The target is bacterial ribosome-binding factor A.

Target sequence: MSKRPKMLASVVREVIAPVLRECPRACGVVAITEVEVSSDFSYATVYVSSLHELDLAMAFLEERLPQLKRALGQIRRRRIPELRFRKDPRAERGARLDALLG

Starting antibody Fv, numbered sequentially along each chain: VH: QVQLVESGGGVVRPGRSLRLSCAASGFTFSDSPMNWVRQAPGKGLEWVAYIYRRGSVIYYRDSVKGRFTISRDDSKNTLYLQMNSLRTEDTAVYYCARARLLESEEGLYSYVMDVWGLGTTVTVSS VL: DIVMTQSPLSLSVTPGEPASISCRSSQSLLYGGLPIGVDWYLQKPGHSPQLLIYLDSNRFSGVPDRFSGSGSGTEYTLKISRVEAEDVGVYYCMQLNLFPFTFGQGTKLEIK

A model of the two together, with the target as the first chain:
């Protein structure tokens, strides 16, 4: 088990990042903008942005969830948080230049 | 032997409806986003509609939005295009195409329309 | 909408000679600075389109190495180093970076 939520959040980000390269081209640049781990380590909320078609990027990640859970489980931990994907609030209010660069 | 076979085309008057089918075999249909692409006589290719895996996300070209409905039945390995309120400008050969995730030599990945069906002809004339 | 403009619209080539087809997009197709923009298709007479090149420069399985692609930003090129009779047909570039997906107008290749 991670000693701190920030350490587990970093591990979650590292597990998810390679899969983002497989997102449909129409999404443009897809990025993890933040990972929040709950204080009891039950949940890891992954905030996602994309240049285009954020709904498509979200659908992609939801369908990859079993693969991501397996990859996370291979990191010798007593507890694996439940992954949850959410749209980045800034992406919902407008374009994000940072998402273009990955 | 990946194969896509369209059917359901025909000759109809404007305002009528047709339902196109695309039967898929030789691959895991449910893993693939699917497209409809059309080609008017003597003209180039025109993308019509896109459906992501499991039907979760759908897109249309503006000229068919509200008239055409793309759908899929993964249990039957079949893609559909319901075409309502047909117009003469909808006259074309309609192709279905699967998208498959391909890797570049530089380690990039993208969905690419790698297999196309044989096409089914739709003619809308008065 | 991203407009894809091909030139020339028609080519007549002597067998064994090179051919070059260009495709220009109305806006940049760069993805994070990488040359990821167009796919190329060949539609032989009487057939459905077949994939030749994907992600600008990657040959699809079974495509002869006389076909090559390059480009970046708004300018993309398909080259055939030595045209053969089986290369006859209409070539299309396509972008999948923005809905609606769009094709170039097509370039008809014929043998002299």
């Amino acid at each position: 088990m991670s000693k701190r939520p920030k350490m587990l959040a970093s591990v979650v980000r590292e597990v998810i990042a390679p899969v983002l390269r497989e997102c449909p081209r129409a999404c443009g640049v897809v990025a993890i903008t933040e990972v929040e781990v709950s204080s009891d380590f039950s949940y890891a909320t992954v905030y996602v942005s994309s240049l285009h078609e954020l709904d498509l990027a979200m659908a992609f990640l939801e369908e990859r969830l079993p693969q991501l859970k397996r990859a996370l489980g291979q990191i010798r931990r007593r507890r694996i948080p439940e992954l949850r994907f959410r749209k980045d609030p800034r992406a919902e209010r407008g374009a994000r230049l940072d998402a273009l660069l990955g | 032997q990946v194969q896509l076979v369209e059917s359901g085309g025909g000759v109809v008057r404007p305002g009528r409806s047709l339902r196109l089918s695309c039967a898929a075999s030789g691959f895991t249909f449910s893993d693939s986003p699917m497209n409809w692409v059309r080609q008017a006589p003597g003209k180039g290719l025109e993308w019509v509609a896109y459906i992501y895996r499991r039907g979760s996300v759908i897109y249309y070209r503006d000229s068919v939005k509200g008239r055409f409905t793309i759908s899929r039945d993964d249990s039957k390995n079949t893609l559909y295009l319901q075409m309502n309120s047909l117009r003469t400008e909808d006259t074309a050969v309609y192709y279905c195409a699967r998208a498959r995730l391909l890797e570049s030599e530089e380690g990039l990945y993208s969905y690419v329309m790698d297999v196309w069906g044989l096409g089914t002809t739709v003619t809308v004339s008065s | 909408d991203i407009v894809m403009t091909q030139s020339p619209l028609s080519l007549s080539v002597t067998p064994g000679e090179p051919a070059s087809i260009s495709c220009r997009s109305s806006q940049s197709l760069l993805y994070g600075g990488l040359p990821i923009g167009v796919d190329w298709y060949l539609q032989k007479p009487g057939h459905s389109p077949q994939l030749l090149i994907y992600l600008d420069s990657n040959r699809f399985s079974g495509v002869p190495d006389r076909f090559s692609g390059s480009g970046s930003g708004t300018e993309y090129t398909l080259k055939i180093s030595r045209v053969e009779a089986e290369d006859v047909g209409v070539y299309y570039c396509m972008q999948l970076n923005l809905f609606p997906f769009t094709f170039g107008q097509g370039t008809k290749l014929e043998i002299k």

All structures and binding effects described here come from computation, not experiment.

## Design 1

Q: Heavy-chain Leu101, in CDR-H3, rests against target Glu22. What does the polar mutation L101N do?

A: Predicted binding is about the same, so the starting antibody remains the working design. Asn101 hydrogen-bonds to the Glu22 backbone, while heavy-chain Tyr111 loses its backbone hydrogen bond to target Arg25. The gain and loss may cancel.

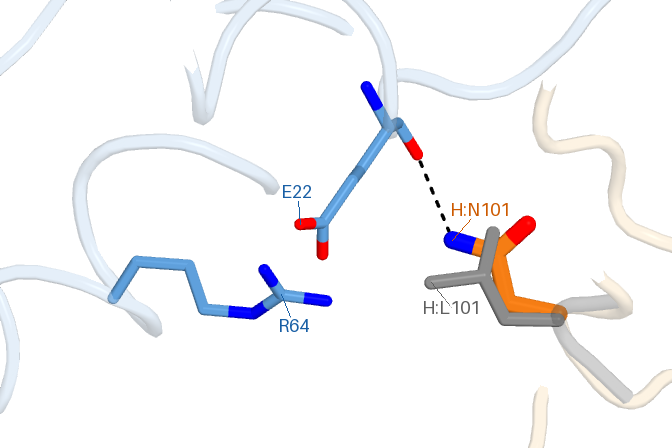
Heavy-chain L101N, with the old side chain in gray, the new one in orange, and target Glu22 and Arg64 in blue. These views use one predicted model apiece and draw its polar contacts as dashes; some don't hold up in repeat predictions, and the text doesn't count them.

## Design 2

Q: Heavy-chain Gly107, in CDR-H3, only grazes target Arg21. What happens when G107V adds a branched side chain?

A: The variant is predicted to bind about as tightly and is not kept. Valine also just brushes Arg21, so its extra bulk seems to add little useful contact.

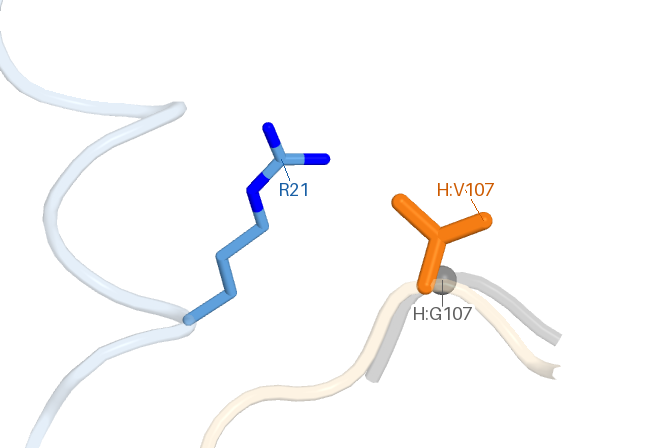
Heavy-chain G107V beside target Arg21.

## Design 3

Q: Heavy-chain Tyr50, in CDR-H2, lightly touches target Pro24 and Leu56. Heavy-chain Ser110, in CDR-H3, lies against target Arg25 and hydrogen-bonds to it. How do Y50V and S110V fare together?

A: This design is predicted to bind far more weakly and is dropped. It cannot be placed reliably on the target. Valine lacks serine's hydrogen-bonding hydroxyl and fills less space than tyrosine, so either mutation could be responsible.

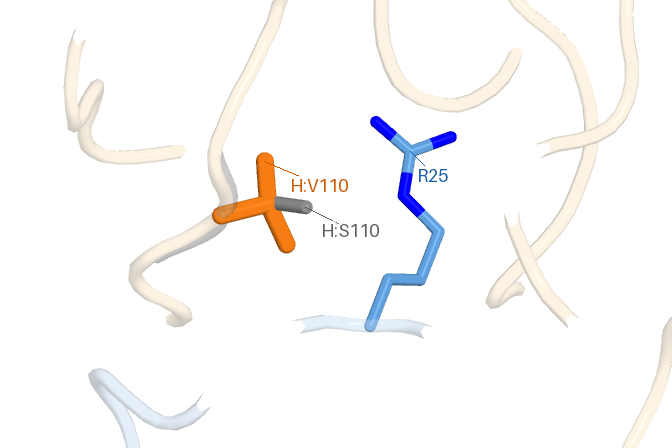
Heavy-chain S110V near target Arg25, overlaid on the working design's pose.

## Design 4

Q: Heavy-chain Tyr52, in CDR-H2, sits against Leu56, Ala59 and Phe60 on a target helix. What follows when Y52F removes its hydroxyl?

A: The antibody is predicted to bind much more weakly, and the working design is unchanged. No dependable binding orientation emerges. Phenylalanine would ordinarily suit such a nonpolar patch, so the contacts do not explain this result.

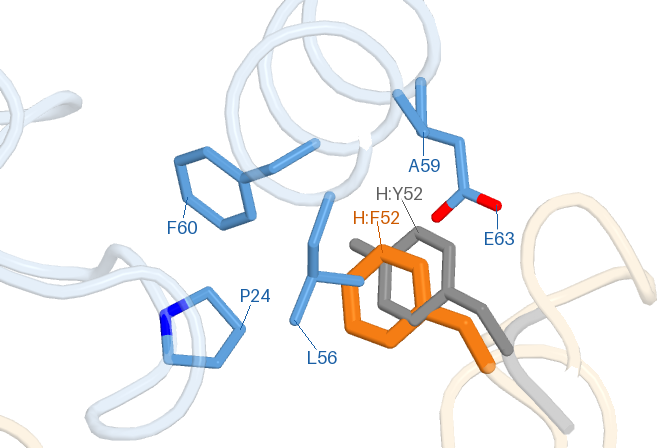
Heavy-chain Y52F with target Pro24, Leu56, Ala59, Phe60 and Glu63.

## Design 5

Q: Light-chain Asn97, in CDR-L3, skims target Arg25, Ala26 and His52. How does the negative charge of N97E affect binding?

A: The variant is predicted to bind more weakly, so Asn97 stays. Glutamate makes the same marginal contacts without forming a salt bridge, and heavy-chain Tyr111 loses its backbone hydrogen bond to Arg25. The new charge may unsettle the site without finding a partner.

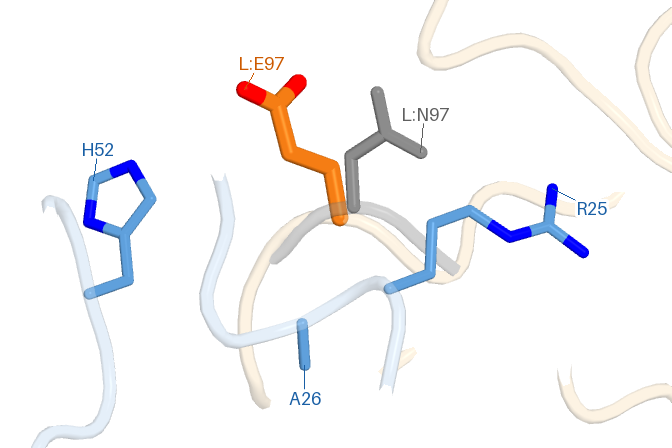
Light-chain N97E near target Arg25, Ala26 and His52.

## Design 6

Q: Light-chain Asp39, in CDR-L1, forms a salt bridge with target Arg25, which light-chain Asn97 only brushes. What is the effect of D39E with N97M?

A: The pair is predicted to bind far more weakly and is set aside. Its position on the target is uncertain. Glutamate keeps the charge, but its extra length may spoil the salt bridge geometry. Methionine could also contribute.

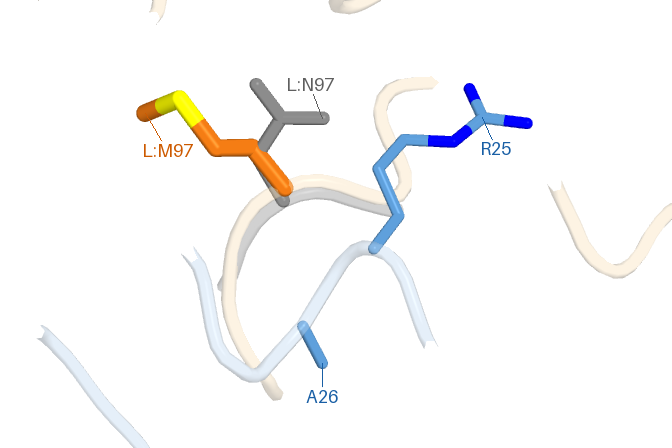
Light-chain N97M with target Arg25 and Ala26, overlaid on the working design's pose.

## Design 7

Q: Heavy-chain Leu108, in CDR-H3, has no consistent target contact, while light-chain Phe99, in CDR-L3, presses against target Ala26 and Glu53. What do heavy-chain L108I and light-chain F99D do together?

A: They give a design predicted to bind much more weakly, and neither is kept. The complex is poorly defined. Replacing an aromatic ring with an acid beside Glu53 could cost packing and add repulsion, although the two mutations are not separated here.

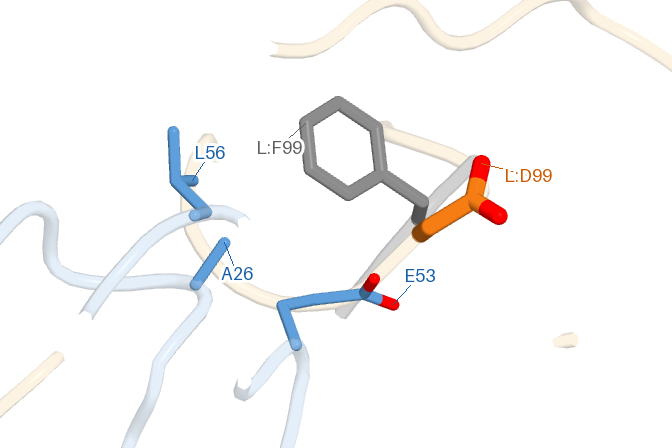
Light-chain F99D with target Ala26, Glu53 and Leu56, overlaid on the working design's pose.

## Design 8

Q: Heavy-chain Tyr109, in CDR-H3, lies against Arg21 and Glu22 on a target helix. How does the larger ring of Y109W fare?

A: This variant is predicted to bind more tightly and becomes the working design. Trp109 rests on Glu22 alone. Heavy-chain Arg53 no longer sits close to the like-charged target Arg64, but packing is lost between heavy-chain Leu101 and Glu22, and between light-chain Ile36 and target Arg25. The broader ring or reduced repulsion may help, though the contacts offer no clear explanation.

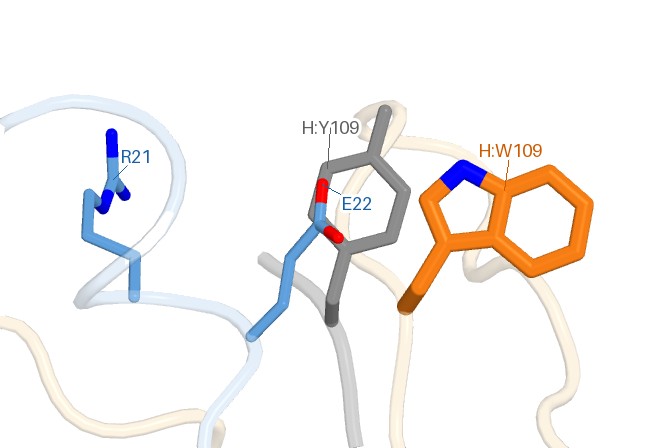
Heavy-chain Y109W beside target Arg21 and Glu22.

## Design 9

Q: Heavy-chain Tyr52 now touches target Leu56, Ala59, Phe60 and Glu63, hydrogen-bonding to the last. Light-chain Leu34, in CDR-L1, meets target Gly28. What happens with heavy-chain Y52F plus light-chain L34R?

A: The combination is predicted to bind more tightly, and both mutations carry forward. Phe52 keeps the nonpolar contacts but lets go of Glu63, and Arg34 has no stable target partner. Heavy-chain Arg54 now lies against Glu63 in a salt bridge, and heavy-chain Tyr111 reaches Phe60. These neighboring gains may explain the result. Given Design 4, the effect of Y52F appears to depend on the surrounding sequence.

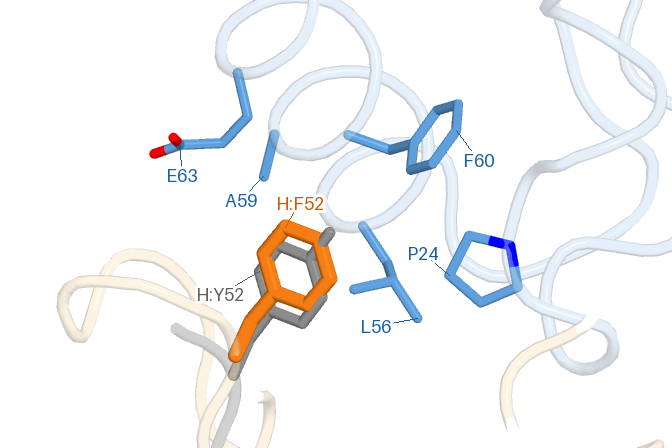
Heavy-chain Y52F among target Pro24, Leu56, Ala59, Phe60 and Glu63.

## Design 10

Q: Heavy-chain Arg53, in CDR-H2, forms a salt bridge with target Glu63 and, in the current model, is again near target Arg64. What does R53P do?

A: With proline, the antibody is predicted to bind more tightly, making this the working design. Pro53 still touches Glu63, and heavy-chain Phe52 now does too, although heavy-chain Asp31 brings a like charge near that glutamate. Proline may stiffen the loop and relieve repulsion from Arg64, while heavy-chain Arg54 continues to supply a salt bridge.

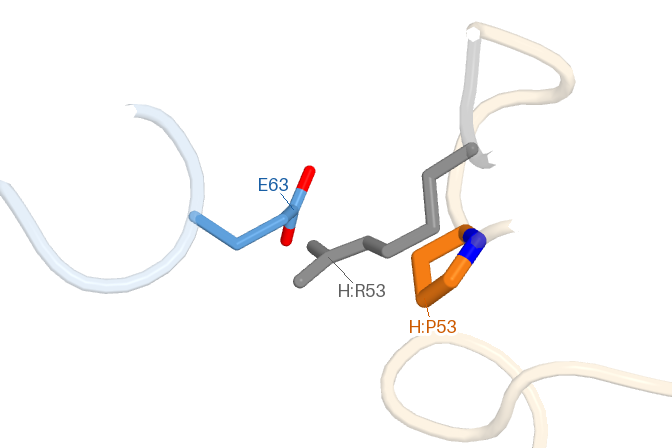
Heavy-chain R53P beside target Glu63.

## Design 11

Q: Heavy-chain Trp109 rests on target Glu22. What happens when W109Y returns it to tyrosine?

A: There is little change in predicted binding, and Trp109 stays. Tyrosine also contacts Glu22, while light-chain Tyr31 loses touch with target Leu51. Either ring seems adequate in this background, despite tryptophan's earlier advantage.

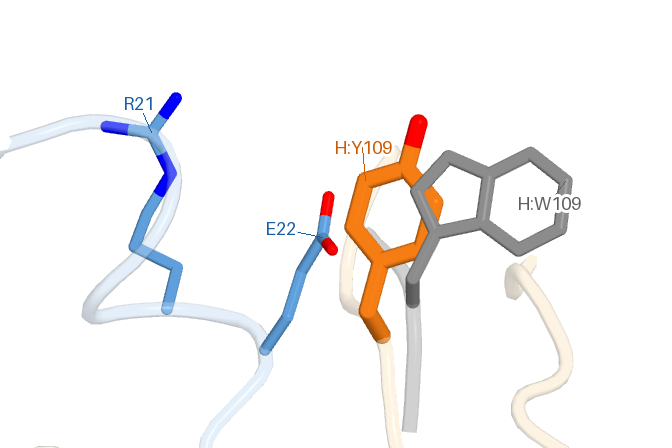
Heavy-chain W109Y with target Arg21 and Glu22.

## Design 12

Q: Heavy-chain Tyr111, in CDR-H3, nestles against target Pro24 and Phe60 and makes a backbone hydrogen bond to target Arg25. How does Y111I fare?

A: It is predicted to bind far more weakly and is discarded. No reliable bound arrangement is found. Isoleucine is hydrophobic, but its shorter, branched shape probably cannot span the target's loop and helix as the ring does.

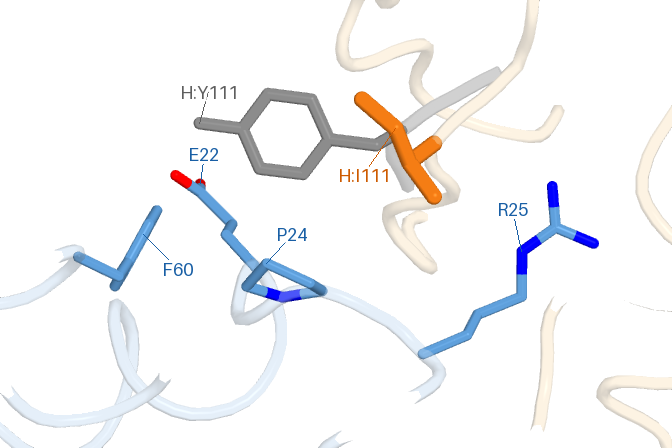
Heavy-chain Y111I with target Glu22, Pro24, Arg25 and Phe60, overlaid on the working design's pose.

## Design 13

Q: Light-chain Asp39 pairs its charge with target Arg25. What follows from the aromatic mutation D39Y?

A: The variant is predicted to bind much more weakly, so Asp39 is retained. The antibody shifts on the target, leaving Tyr39 without a lasting contact. Heavy-chain Ser110 and Tyr111 lose their hydrogen bonds to Arg25, and light-chain Tyr31 leaves target Leu51. This suggests that the small acid helps hold Arg25 in place for its other partners.

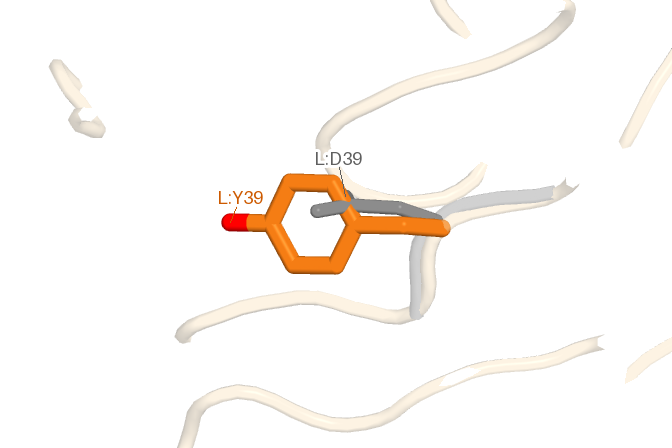
Light-chain D39Y, with the earlier binder overlaid on the new pose and no target residue drawn.

## Design 14

Q: Heavy-chain Phe52 covers target Leu56, Ala59, Phe60 and Glu63. Light-chain Leu96, in CDR-L3, lies against target Arg25 and shares a backbone-to-backbone hydrogen bond with target Ala26. What do heavy-chain F52Y and light-chain L96D do together?

A: The design is predicted to bind more weakly and is not adopted. Asp96 keeps leucine's contacts and adds a salt bridge to Arg25, but Tyr52 loses Glu63 and light-chain Tyr31 loses target Leu51. The bridge may not repay the cost of taking another charge out of water, though neither mutation can be singled out.

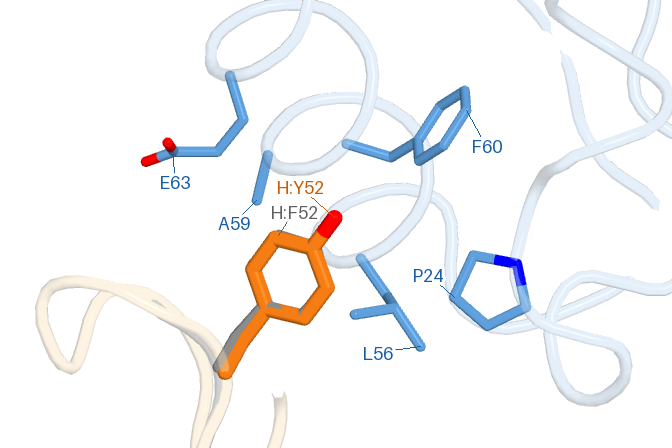
Heavy-chain F52Y with target Pro24, Leu56, Ala59, Phe60 and Glu63.

## Design 15

Q: Heavy-chain Arg54, in CDR-H2, lies against target Glu63 and forms a salt bridge with it. What does R54K change?

A: Predicted binding holds roughly level, and Arg54 remains. Lysine preserves both interactions, suggesting that either long, positive side chain can serve here.

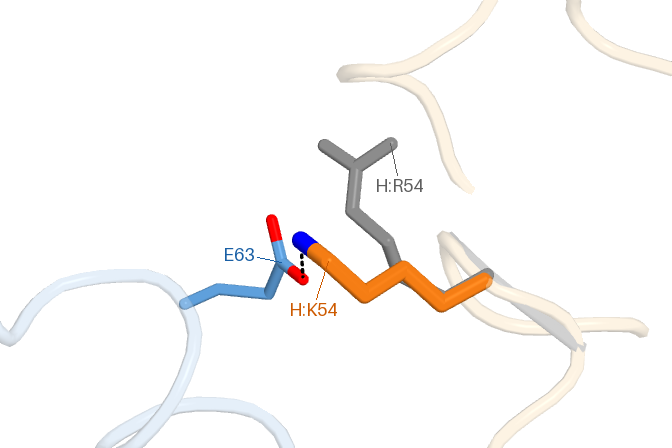
Heavy-chain R54K beside target Glu63.

## Design 16

Q: Light-chain Phe99 now contacts target Ala26, Glu53 and Leu56. What is the effect of F99P?

A: The proline variant is predicted to bind far more weakly and is dropped. Its placement is too uncertain to read contacts from. Proline has much less reach and may reshape CDR-L3. As in Design 7, loss of the aromatic surface is a plausible cause.

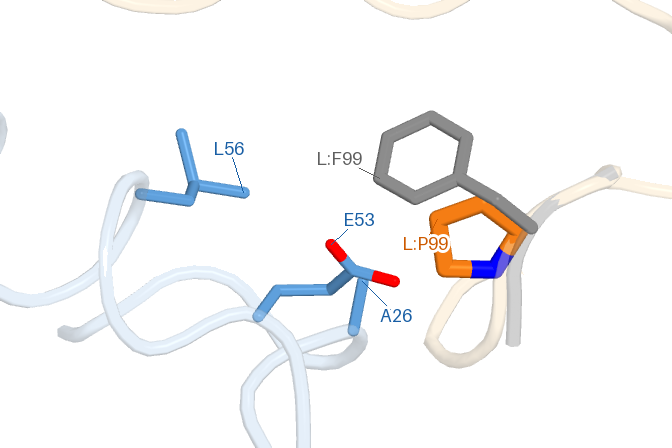
Light-chain F99P with target Ala26, Glu53 and Leu56, overlaid on the working design's pose.

## Design 17

Q: Light-chain Leu55, in CDR-L2, leans on target Arg25. What happens when L55T makes it smaller and more polar?

A: The antibody is predicted to bind about equally well, and Leu55 stays. Threonine only grazes Arg25, so close packing from this position appears dispensable.

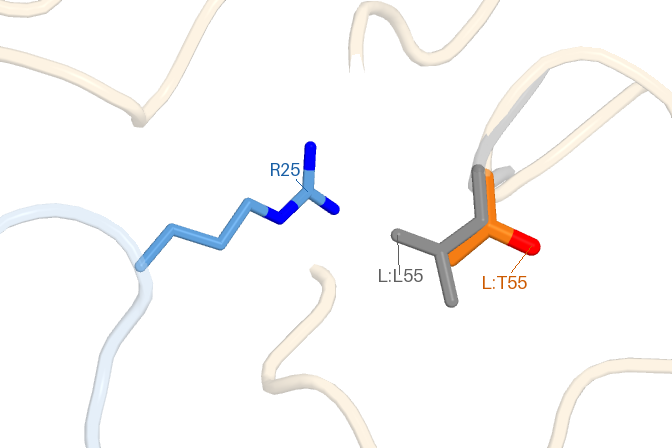
Light-chain L55T near target Arg25.

## Design 18

Q: Heavy-chain Trp109 contacts target Glu22, while light-chain Arg34 just brushes target Arg21. What happens when heavy-chain W109Y and light-chain R34L restore their starting residues?

A: This combination is predicted to bind much more weakly, and the working design stands. No well-defined complex emerges. Because W109Y alone changes little in Design 11, the loss points to R34L, by itself or in combination with Tyr109. Arg34's faint contact does not explain so large an effect.

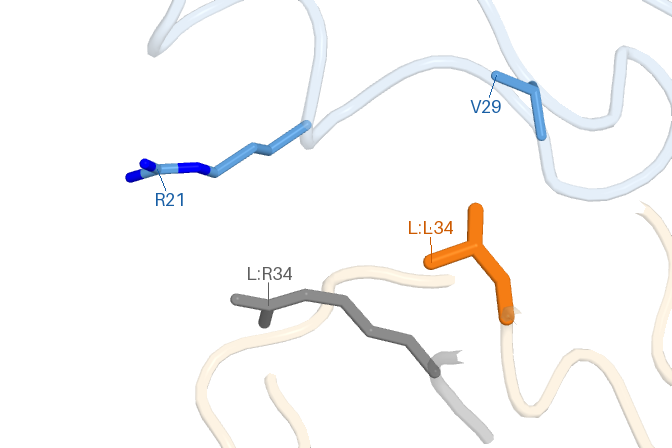
Light-chain R34L with target Arg21 and Val29.

## What the predictions favor

Design 10 is the best overall and is predicted to bind far more tightly than the start, with a confidently modelled interface. It carries heavy-chain Y52F, R53P and Y109W, plus light-chain L34R.

Its sequence: VH: QVQLVESGGGVVRPGRSLRLSCAASGFTFSDSPMNWVRQAPGKGLEWVAYIFPRGSVIYYRDSVKGRFTISRDDSKNTLYLQMNSLRTEDTAVYYCARARLLESEEGLWSYVMDVWGLGTTVTVSS VL: DIVMTQSPLSLSVTPGEPASISCRSSQSLLYGGRPIGVDWYLQKPGHSPQLLIYLDSNRFSGVPDRFSGSGSGTEYTLKISRVEAEDVGVYYCMQLNLFPFTFGQGTKLEIK

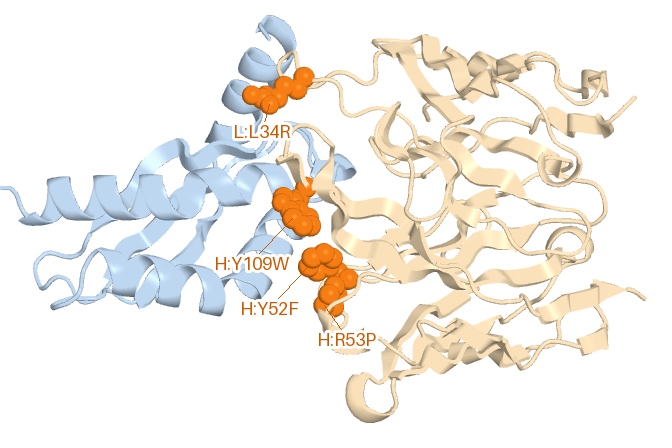
The whole final complex, with the target in pale blue, the binder in pale orange, and side chains that differ from the start as orange spheres.

The predictions favor a binder that surrounds target Arg25. A short acid at light-chain Asp39 supplies the salt bridge, heavy-chain Ser110 and Tyr111 supply hydrogen bonds, and light-chain Leu96 adds nonpolar packing and a backbone bond to target Ala26. Aromatic rings at heavy-chain Tyr111 and light-chain Phe99 link this region to target Phe60 and Leu56, respectively.

Along the helix bearing those two residues, the favored heavy-chain arrangement is Phe52 on the nonpolar patch, proline at 53, and arginine or lysine at 54 facing target Glu63. Phe52 fares well only in designs that also carry light-chain Arg34, so the two are best kept together. With them in place, either tryptophan or tyrosine at heavy-chain 109 can cover target Glu22.

Heavy-chain 101 and 107 and light-chain 55 tolerate the mutations tried. The predictions argue against removing the rings at heavy-chain 111 or light-chain 99, or replacing light-chain Asp39. They also give no support to extra acids near Arg25: designs with one at light-chain 96 or 97 are predicted to bind more weakly, even when a new salt bridge forms.